Engineer: The target is a TP901-1 family phage major tail protein from Bacteroidales.

Target sequence: MANSGITWGKPLVEFGLTGEEDAAPSSFKTMPTAEENTVLLTTVKGSANELYGEGHELVARKMQKSYKQLAMSVFIPSGTEEPIPDEDGVVKDEYAVRLTPEDDTLEGFIMRKCSVEVEEEWSSAKGKMLKYIFSSLKPKTGKMIEKYKKAESLDVG

Starting minibinder: SYSAEELKQMFRRAYQNALFERMINDNDPEPAIRKLRRFFRRLLREVERQGGDGEAVRRLYREFLRALRRQ

Co-folded model of the target and the binder:
């Protein structure tokens, strides 16, 4: 019972081009409806960059930092424009993405600077789907992922 | 006062926020544990001030703290 994982319900997912100096965009667009249980936030562990000498002794080691990935599969009804343009799954521009859970007592997040990957999927049961993966990058200031709450003030009551 | 089901749902939401806190802090459990503990202490005071079942709150806290630590 206590072991339920994180659930977003039917979250609001918004995106926009990362702004100048890696600031959050001044306005956001809304992602199409995501398929239930496909919205997933994970941590991807960094790898080590290692240098070895001629005798295979470790000479230097530098750990890459972990980053976050937000994945989702969204429905693309006939006649609907794709949310983010790509060329063969490659998105050139960097995007911010933020998520607001359906339950407004739950905390959401923003990743101000992400690389974006997309994969097109089709099925007879679901129609056209786009799978988006937003991978966090370190912005010039701030964190790769930050808490975000759409309601502008906290109750102090 | 709160029913047993209301208390359980309040802890489920607090637990999800604690899991999220852990995730965004590189899986460090300490900020998440502190967040859950602060929620627990506040709720316990409110329930006991109202003459409610503080032991139910303590049982739920132990259950969810154990779950948080298993992550």
């Amino acid at each position: 019972m206590a072991n339920s994982g994180i659930t977003w319900g039917k979250p609001l997912v918004e995106f926009g081009l990362t702004g100048e100096e890696d600031a959050a965009p001044s306005s956001f667009k809304t992602m199409p409806t995501a398929e239930e249980n496909t919205v997933l936030l994970t941590t991807v562990k960094g790898s080590a960059n290692e240098l070895y000498g001629e005798g295979h002794e470790l000479v230097a080691r530098k750990m890459q930092k972990s980053y976050k990935q937000l994945a989702m599969s969204v429905f693309i009804p006939s006649g609907t424009e794709e949310p983010i343009p790509d060329e063969d799954g490659v998105v050139k521009d960097e995007y911010a993405v933020r998520l607001t859970p359906e339950d407004d007592t739950l905390e959401g997040f923003i990743m101000r600077k992400c690389s974006v990957e997309v994969e097109e999927e089709w099925s007879s049961a679901k129609g056209k789907m786009l799978k988006y993966i937003f991978s966090s990058l370190k912005p010039k200031t701030g964190k790769m992922i930050e808490k975000y709450k759409k309601a502008e003030s906290l109750d102090v009551g | 006062s709160y029913s047993a089901e209301e208390l359980k749902q309040m802890f489920r939401r607090a637990y999800q926020n604690a899991l999220f806190e852990r995730m965004i802090n590189d899986n460090d459990p300490e900020p998440a544990i502190r967040k859950l503990r602060r929620f627990f202490r506040r709720l316990l005071r409110e329930v006991e001030r109202q003459g409610g079942d503080g032991e139910a709150v303590r049982r739920l806290y132990r259950e969810f703290l154990r779950a948080l630590r298993r992550q």

Analyst: Every structure and every effect on binding discussed here is computed rather than measured.

Engineer: With the starting binder as the reference, what does R to E at position 70 do?

Analyst: Predicted binding is about the same. Neither side chain keeps a contact with the target from this spot in helix 3, which probably explains why reversing the charge matters little. R70 stays.

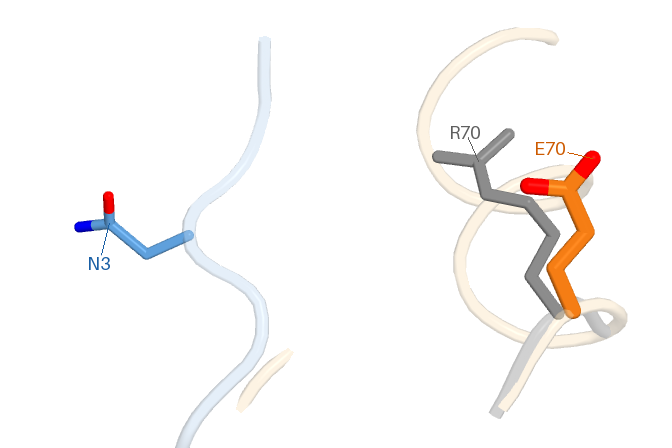
R to E at position 70, with the old side chain gray, the new one orange and target N3 blue. Here and below, any dashes link polar atoms that lie close in one sampled model; the text follows the consensus of the predictions, so the two can differ.

Engineer: And E to S at position 21, in helix 1?

Analyst: Predicted affinity decreases, so E21 stays. It forms a salt bridge with target K147, despite lying near the like charge of target E107. Serine cannot replace that charge pair, a plausible cause, though the variant's placement on the target is uncertain.

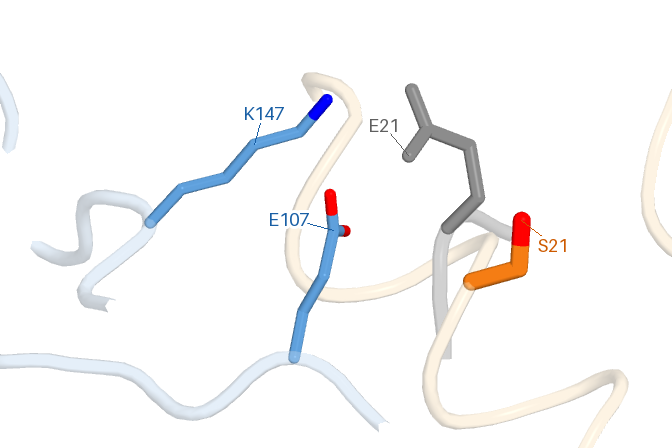
E to S at position 21, beside target E107 and K147.

Engineer: What about Q to M at position 16, on the same helix?

Analyst: Predicted affinity hardly moves. Q16 rests against target I6, T7 and L106 and hydrogen bonds to the T7 backbone. Methionine trades the T7 contacts for packing against target W8. With some shifts elsewhere, the exchange appears even, and the reference keeps Q16.

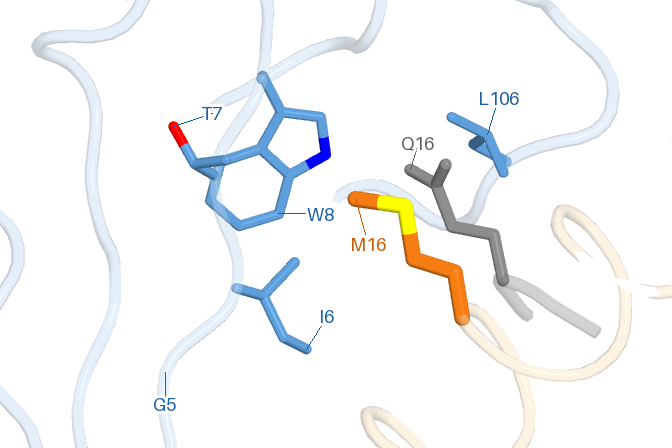
Q to M at position 16, among target I6, T7, W8 and L106.

Engineer: How does R to N at position 13 fare?

Analyst: Predicted binding is stronger, and this variant becomes the reference. In helix 1, R13 only leans on target L106. Asparagine keeps that contact and adds hydrogen bonds to target D103 and T105, so its short amide seems well matched to this loop. Packing also shifts farther along the helix, where binder M23 gains target I6 and T42.

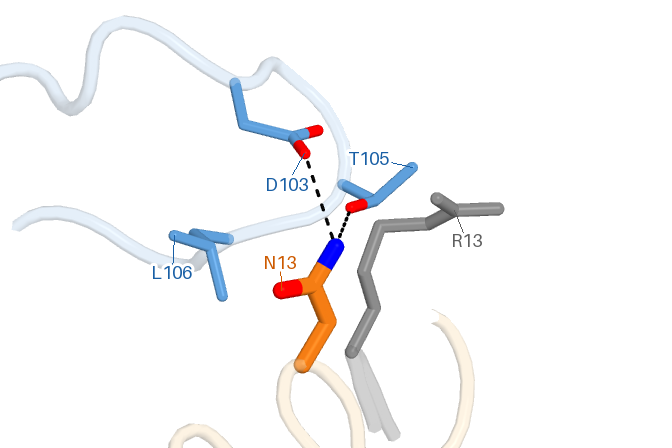
R to N at position 13, with target D103, T105 and L106.

Engineer: One helical turn along, what comes of N to H at position 17?

Analyst: Predicted binding is much weaker, so N17 stays. It hydrogen bonds to the backbone of target T105 and E107 and packs against L106 and E107. A bulkier ring may not reproduce that geometry, but the variant has no reliable bound structure to check.

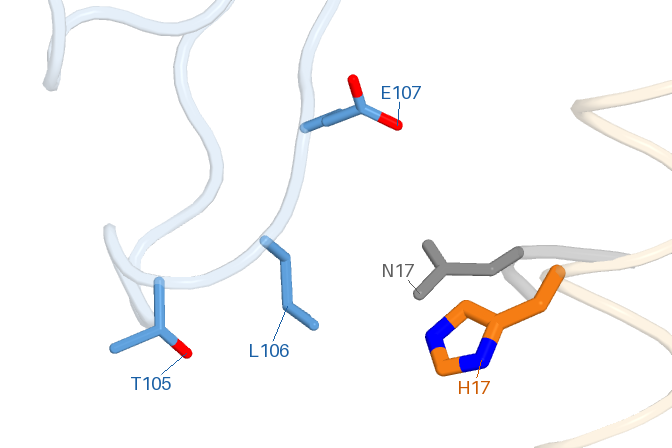
N to H at position 17, against target T105, L106 and E107.

Engineer: And N to D at position 27?

Analyst: There is no real change in predicted affinity, and the reference stands. In this design, neither the amide nor the acid engages the target consistently from the loop after helix 1.

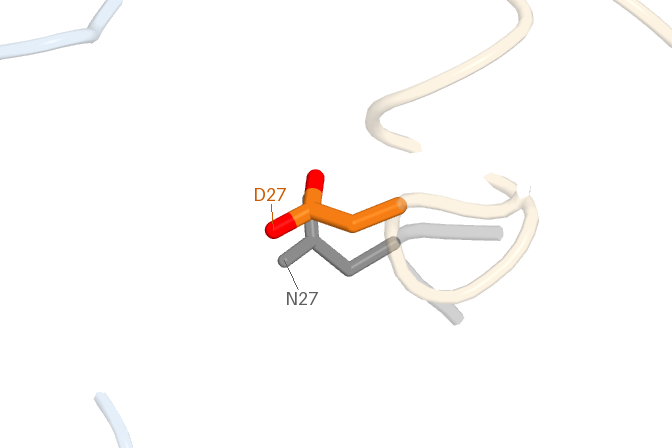
N to D at position 27, with no target residue near enough to draw.

Engineer: Suppose we combine F to L at position 20, M to I at position 23 and R to E at position 41?

Analyst: Predicted affinity increases, and all three swaps enter the reference. In helix 1, L20 keeps phenylalanine's contacts with target I6, E107 and F109 but drops L41 and I145. Binder I23 still meets target I6, L41 and K68, losing T42 and a backbone hydrogen bond to K68. Binder position 41, in helix 2, has no lasting contact either way. Elsewhere, binder N25 gains a hydrogen bond to target K143, while Q16 loses its bond to target T7. These contacts do not clearly explain the gain, and no single swap can be credited.

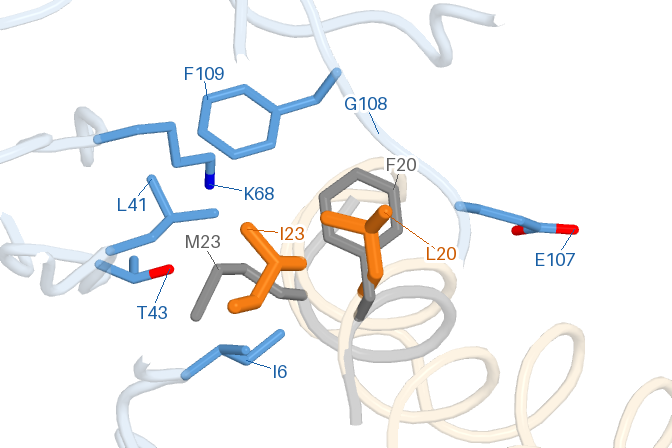
F to L at position 20 and M to I at position 23, near target I6, L41, K68 and F109.

Engineer: From there, what does L to R at position 20 give?

Analyst: A large decrease in predicted affinity, so L20 remains. Leucine lies against nonpolar target I6 and F109, where burying a long, charged side chain is probably costly, even with target E107 nearby. How this variant would dock is unclear.

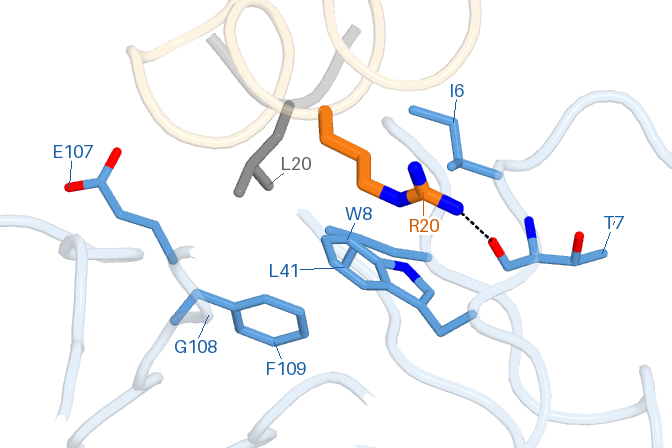
L to R at position 20, with target I6, E107 and F109.

Engineer: What about I to Y at position 23?

Analyst: Predicted binding is far weaker, and the swap is dropped. Tyrosine still touches target L41 and K68, and the hydrogen bonds to target K68 and T7 return. However, binder positions 20 and 23 both lose target I6, suggesting that the large ring disturbs their shared packing.

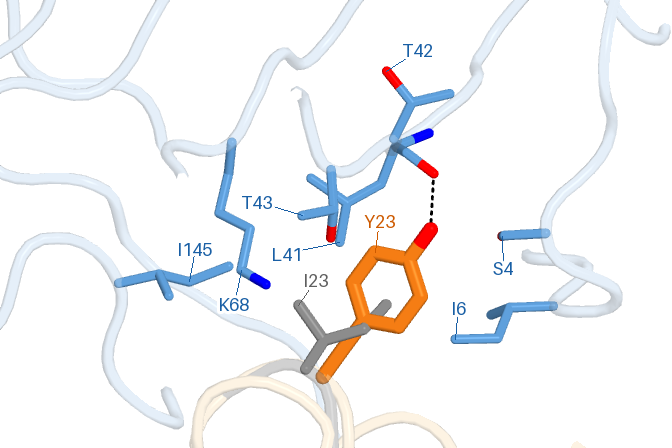
I to Y at position 23, near target I6, L41 and K68.

Engineer: And L to Y at position 20?

Analyst: Predicted affinity decreases sharply, leaving L20 in place. No dependable bound arrangement emerges. Phenylalanine is accommodated here in earlier variants, so the ring alone is an unlikely cause. The added hydroxyl may be too polar or reach too far beside target I6 and F109.

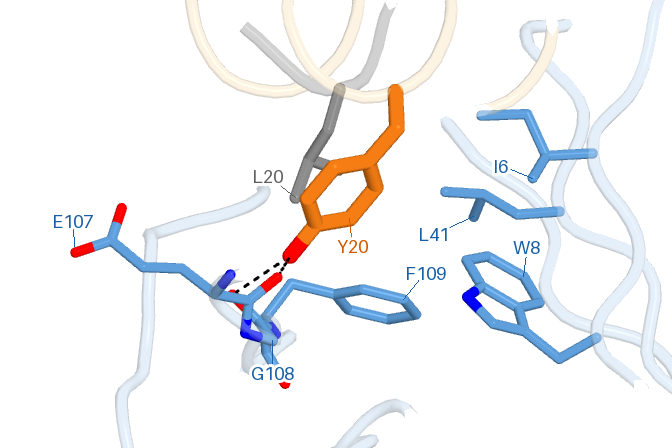
L to Y at position 20, among target I6, L41 and F109.

Engineer: What happens with I to M at position 23?

Analyst: Predicted binding is stronger, so methionine returns to the reference. It keeps target I6, L41 and K68 and also reaches T42. Binder I24 gains a backbone hydrogen bond to target K143, and binder N27 now bonds to target S66 and K68. A flexible, unbranched chain seems to fit these strands better, which also suggests isoleucine is not the source of the earlier combined gain.

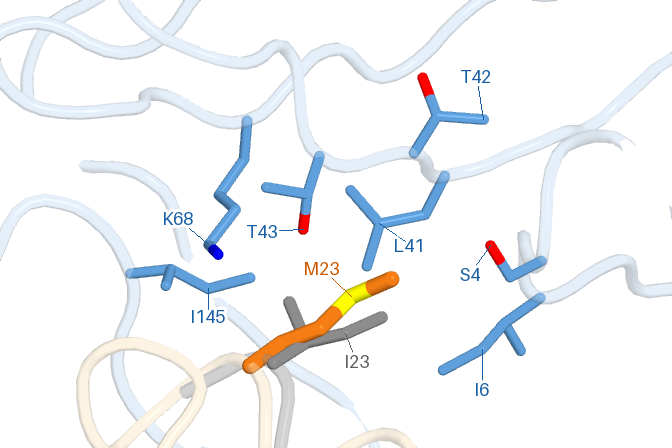
I to M at position 23, with target I6, L41, T42 and K68.

Engineer: How about Q to N at position 16, N to I at position 17 and L to R at position 20 together?

Analyst: Predicted binding is much weaker, and none is kept. The variant's contacts are uncertain, but isoleucine cannot make N17's side-chain hydrogen bonds, and a shorter residue 16 may miss target I6 and L106. R20 is already harmful alone, so the other swaps' effects cannot be separated.

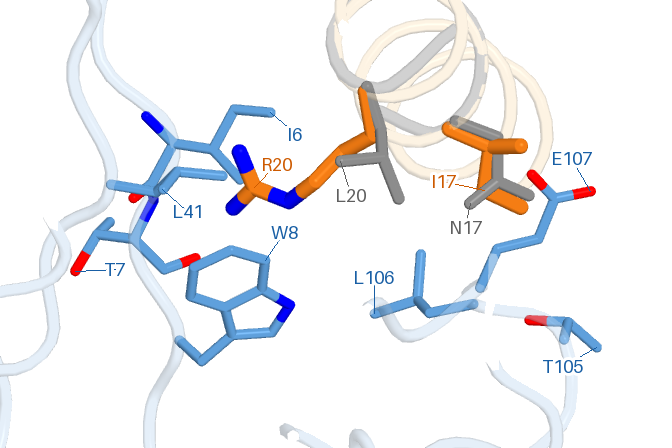
L to R at position 20 and N to I at position 17, laid onto the earlier design's pose near target I6, T105, L106 and E107.

Engineer: And Q to F at position 16, E to D at position 21 and M to Q at position 23?

Analyst: Predicted affinity decreases greatly, so the reference holds. F16 adds target T7 to the packing on I6 and L106, and D21 preserves the salt bridge to target K147. Q23 hydrogen bonds to target T43 and K68 but loses I6 and T42, while binder N27 loses target S66. Lost nonpolar packing may contribute, though this variant isolates no swap.

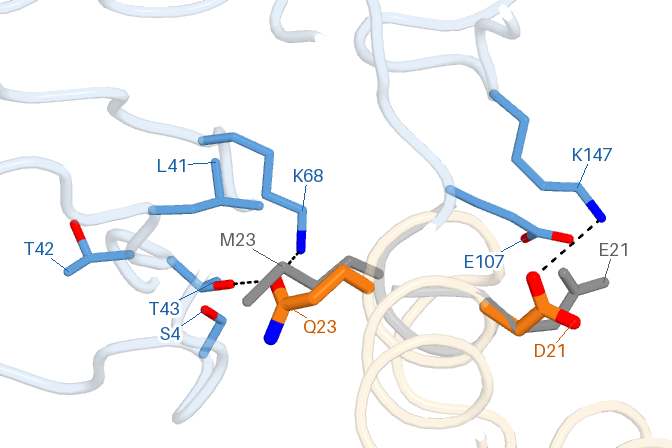
M to Q at position 23 and E to D at position 21, with target T43, K68, E107 and K147.

Engineer: What of L to A at position 20, E to D at position 21 and I to L at position 24?

Analyst: The combination gives far weaker predicted binding and is set aside. With no trustworthy placement, the cause is open. Alanine could leave a gap beside target I6 and F109, aspartate shortens the reach to target K147, and leucine reshapes the helix 1 side chain lying along target I145, E146 and K147.

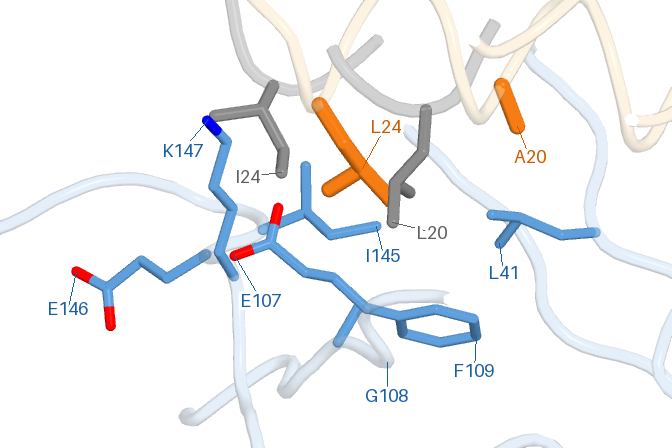
I to L at position 24 and L to A at position 20, near target F109, I145, E146 and K147.

Engineer: Take N to V at position 13, N to R at position 17 and M to E at position 23. What follows?

Analyst: A steep decrease in predicted affinity, and the reference is unchanged. The swaps remove the amides that bond to the target loop from D103 to E107 and put a charge where methionine meets target I6 and L41. Any of these could matter, and the bound structure is unresolved.

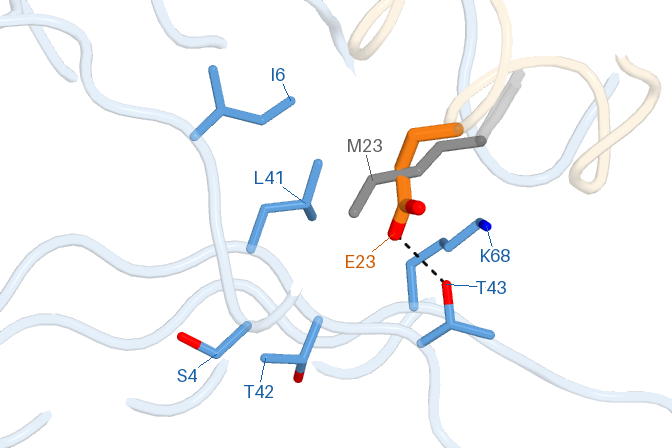
M to E at position 23, beside target I6, L41 and K68.

Engineer: What does K to R at position 8 do?

Analyst: Predicted binding is essentially unchanged, and K8 stays. The swap preserves the charge at a helix 1 site where neither residue holds on to the target.

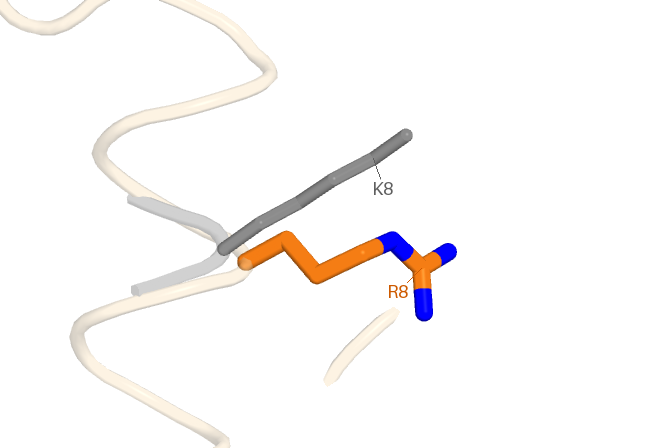
K to R at position 8, with no target residue close enough to show.

Engineer: And M to Q at position 23 alone?

Analyst: Predicted binding is far weaker, so M23 stays. Glutamine gains hydrogen bonds to target T43 and K68 but gives up packing on I6, L41 and T42. The side chains are similar in length, so the new polar bonds apparently cannot repay the lost nonpolar contact.

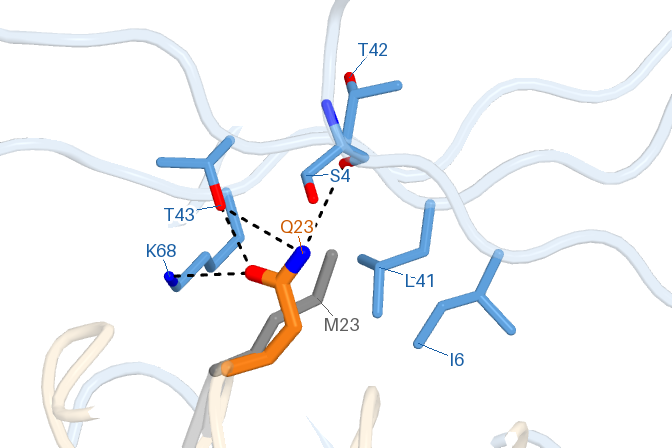
M to Q at position 23, with target I6, L41, T42, T43 and K68.

Engineer: Which design ranks best overall?

Analyst: The one carrying R to N at position 13, F to L at position 20 and R to E at position 41. Its predicted binding is much stronger than the start's, and its interface is modelled with confidence.

Its sequence: SYSAEELKQMFRNAYQNALLERMINDNDPEPAIRKLRRFFERLLREVERQGGDGEAVRRLYREFLRALRRQ

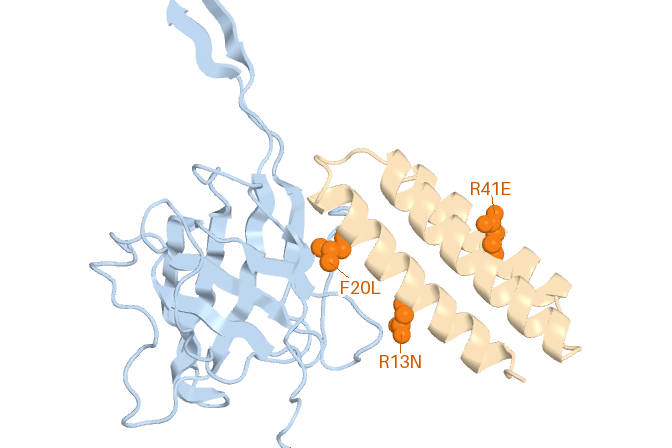
The whole final complex, with the target pale blue, the binder pale orange and side chains that differ from the start as orange spheres.

Engineer: What does this target want from a binder?

Analyst: The predictions favor an interface carried by helix 1, with short amides at positions 13 and 17 bonding to the target loop from D103 to E107. They favor nonpolar side chains next: L20 against target I6 and F109, flexible M23 across target I6, L41 and T42, and I24 along target I145, though position 24 is never varied alone. An acid at position 21 pairs with target K147. Binder N25, D26 and N27 add polar contacts, and binder K35 pairs with target E107.

Position 16 tolerates methionine, and the swaps at 8 and 70 matter little. The predictions disfavor histidine at 17, arginine or tyrosine at 20, serine at 21, and tyrosine or glutamine at 23, even when those last two bring extra hydrogen bonds.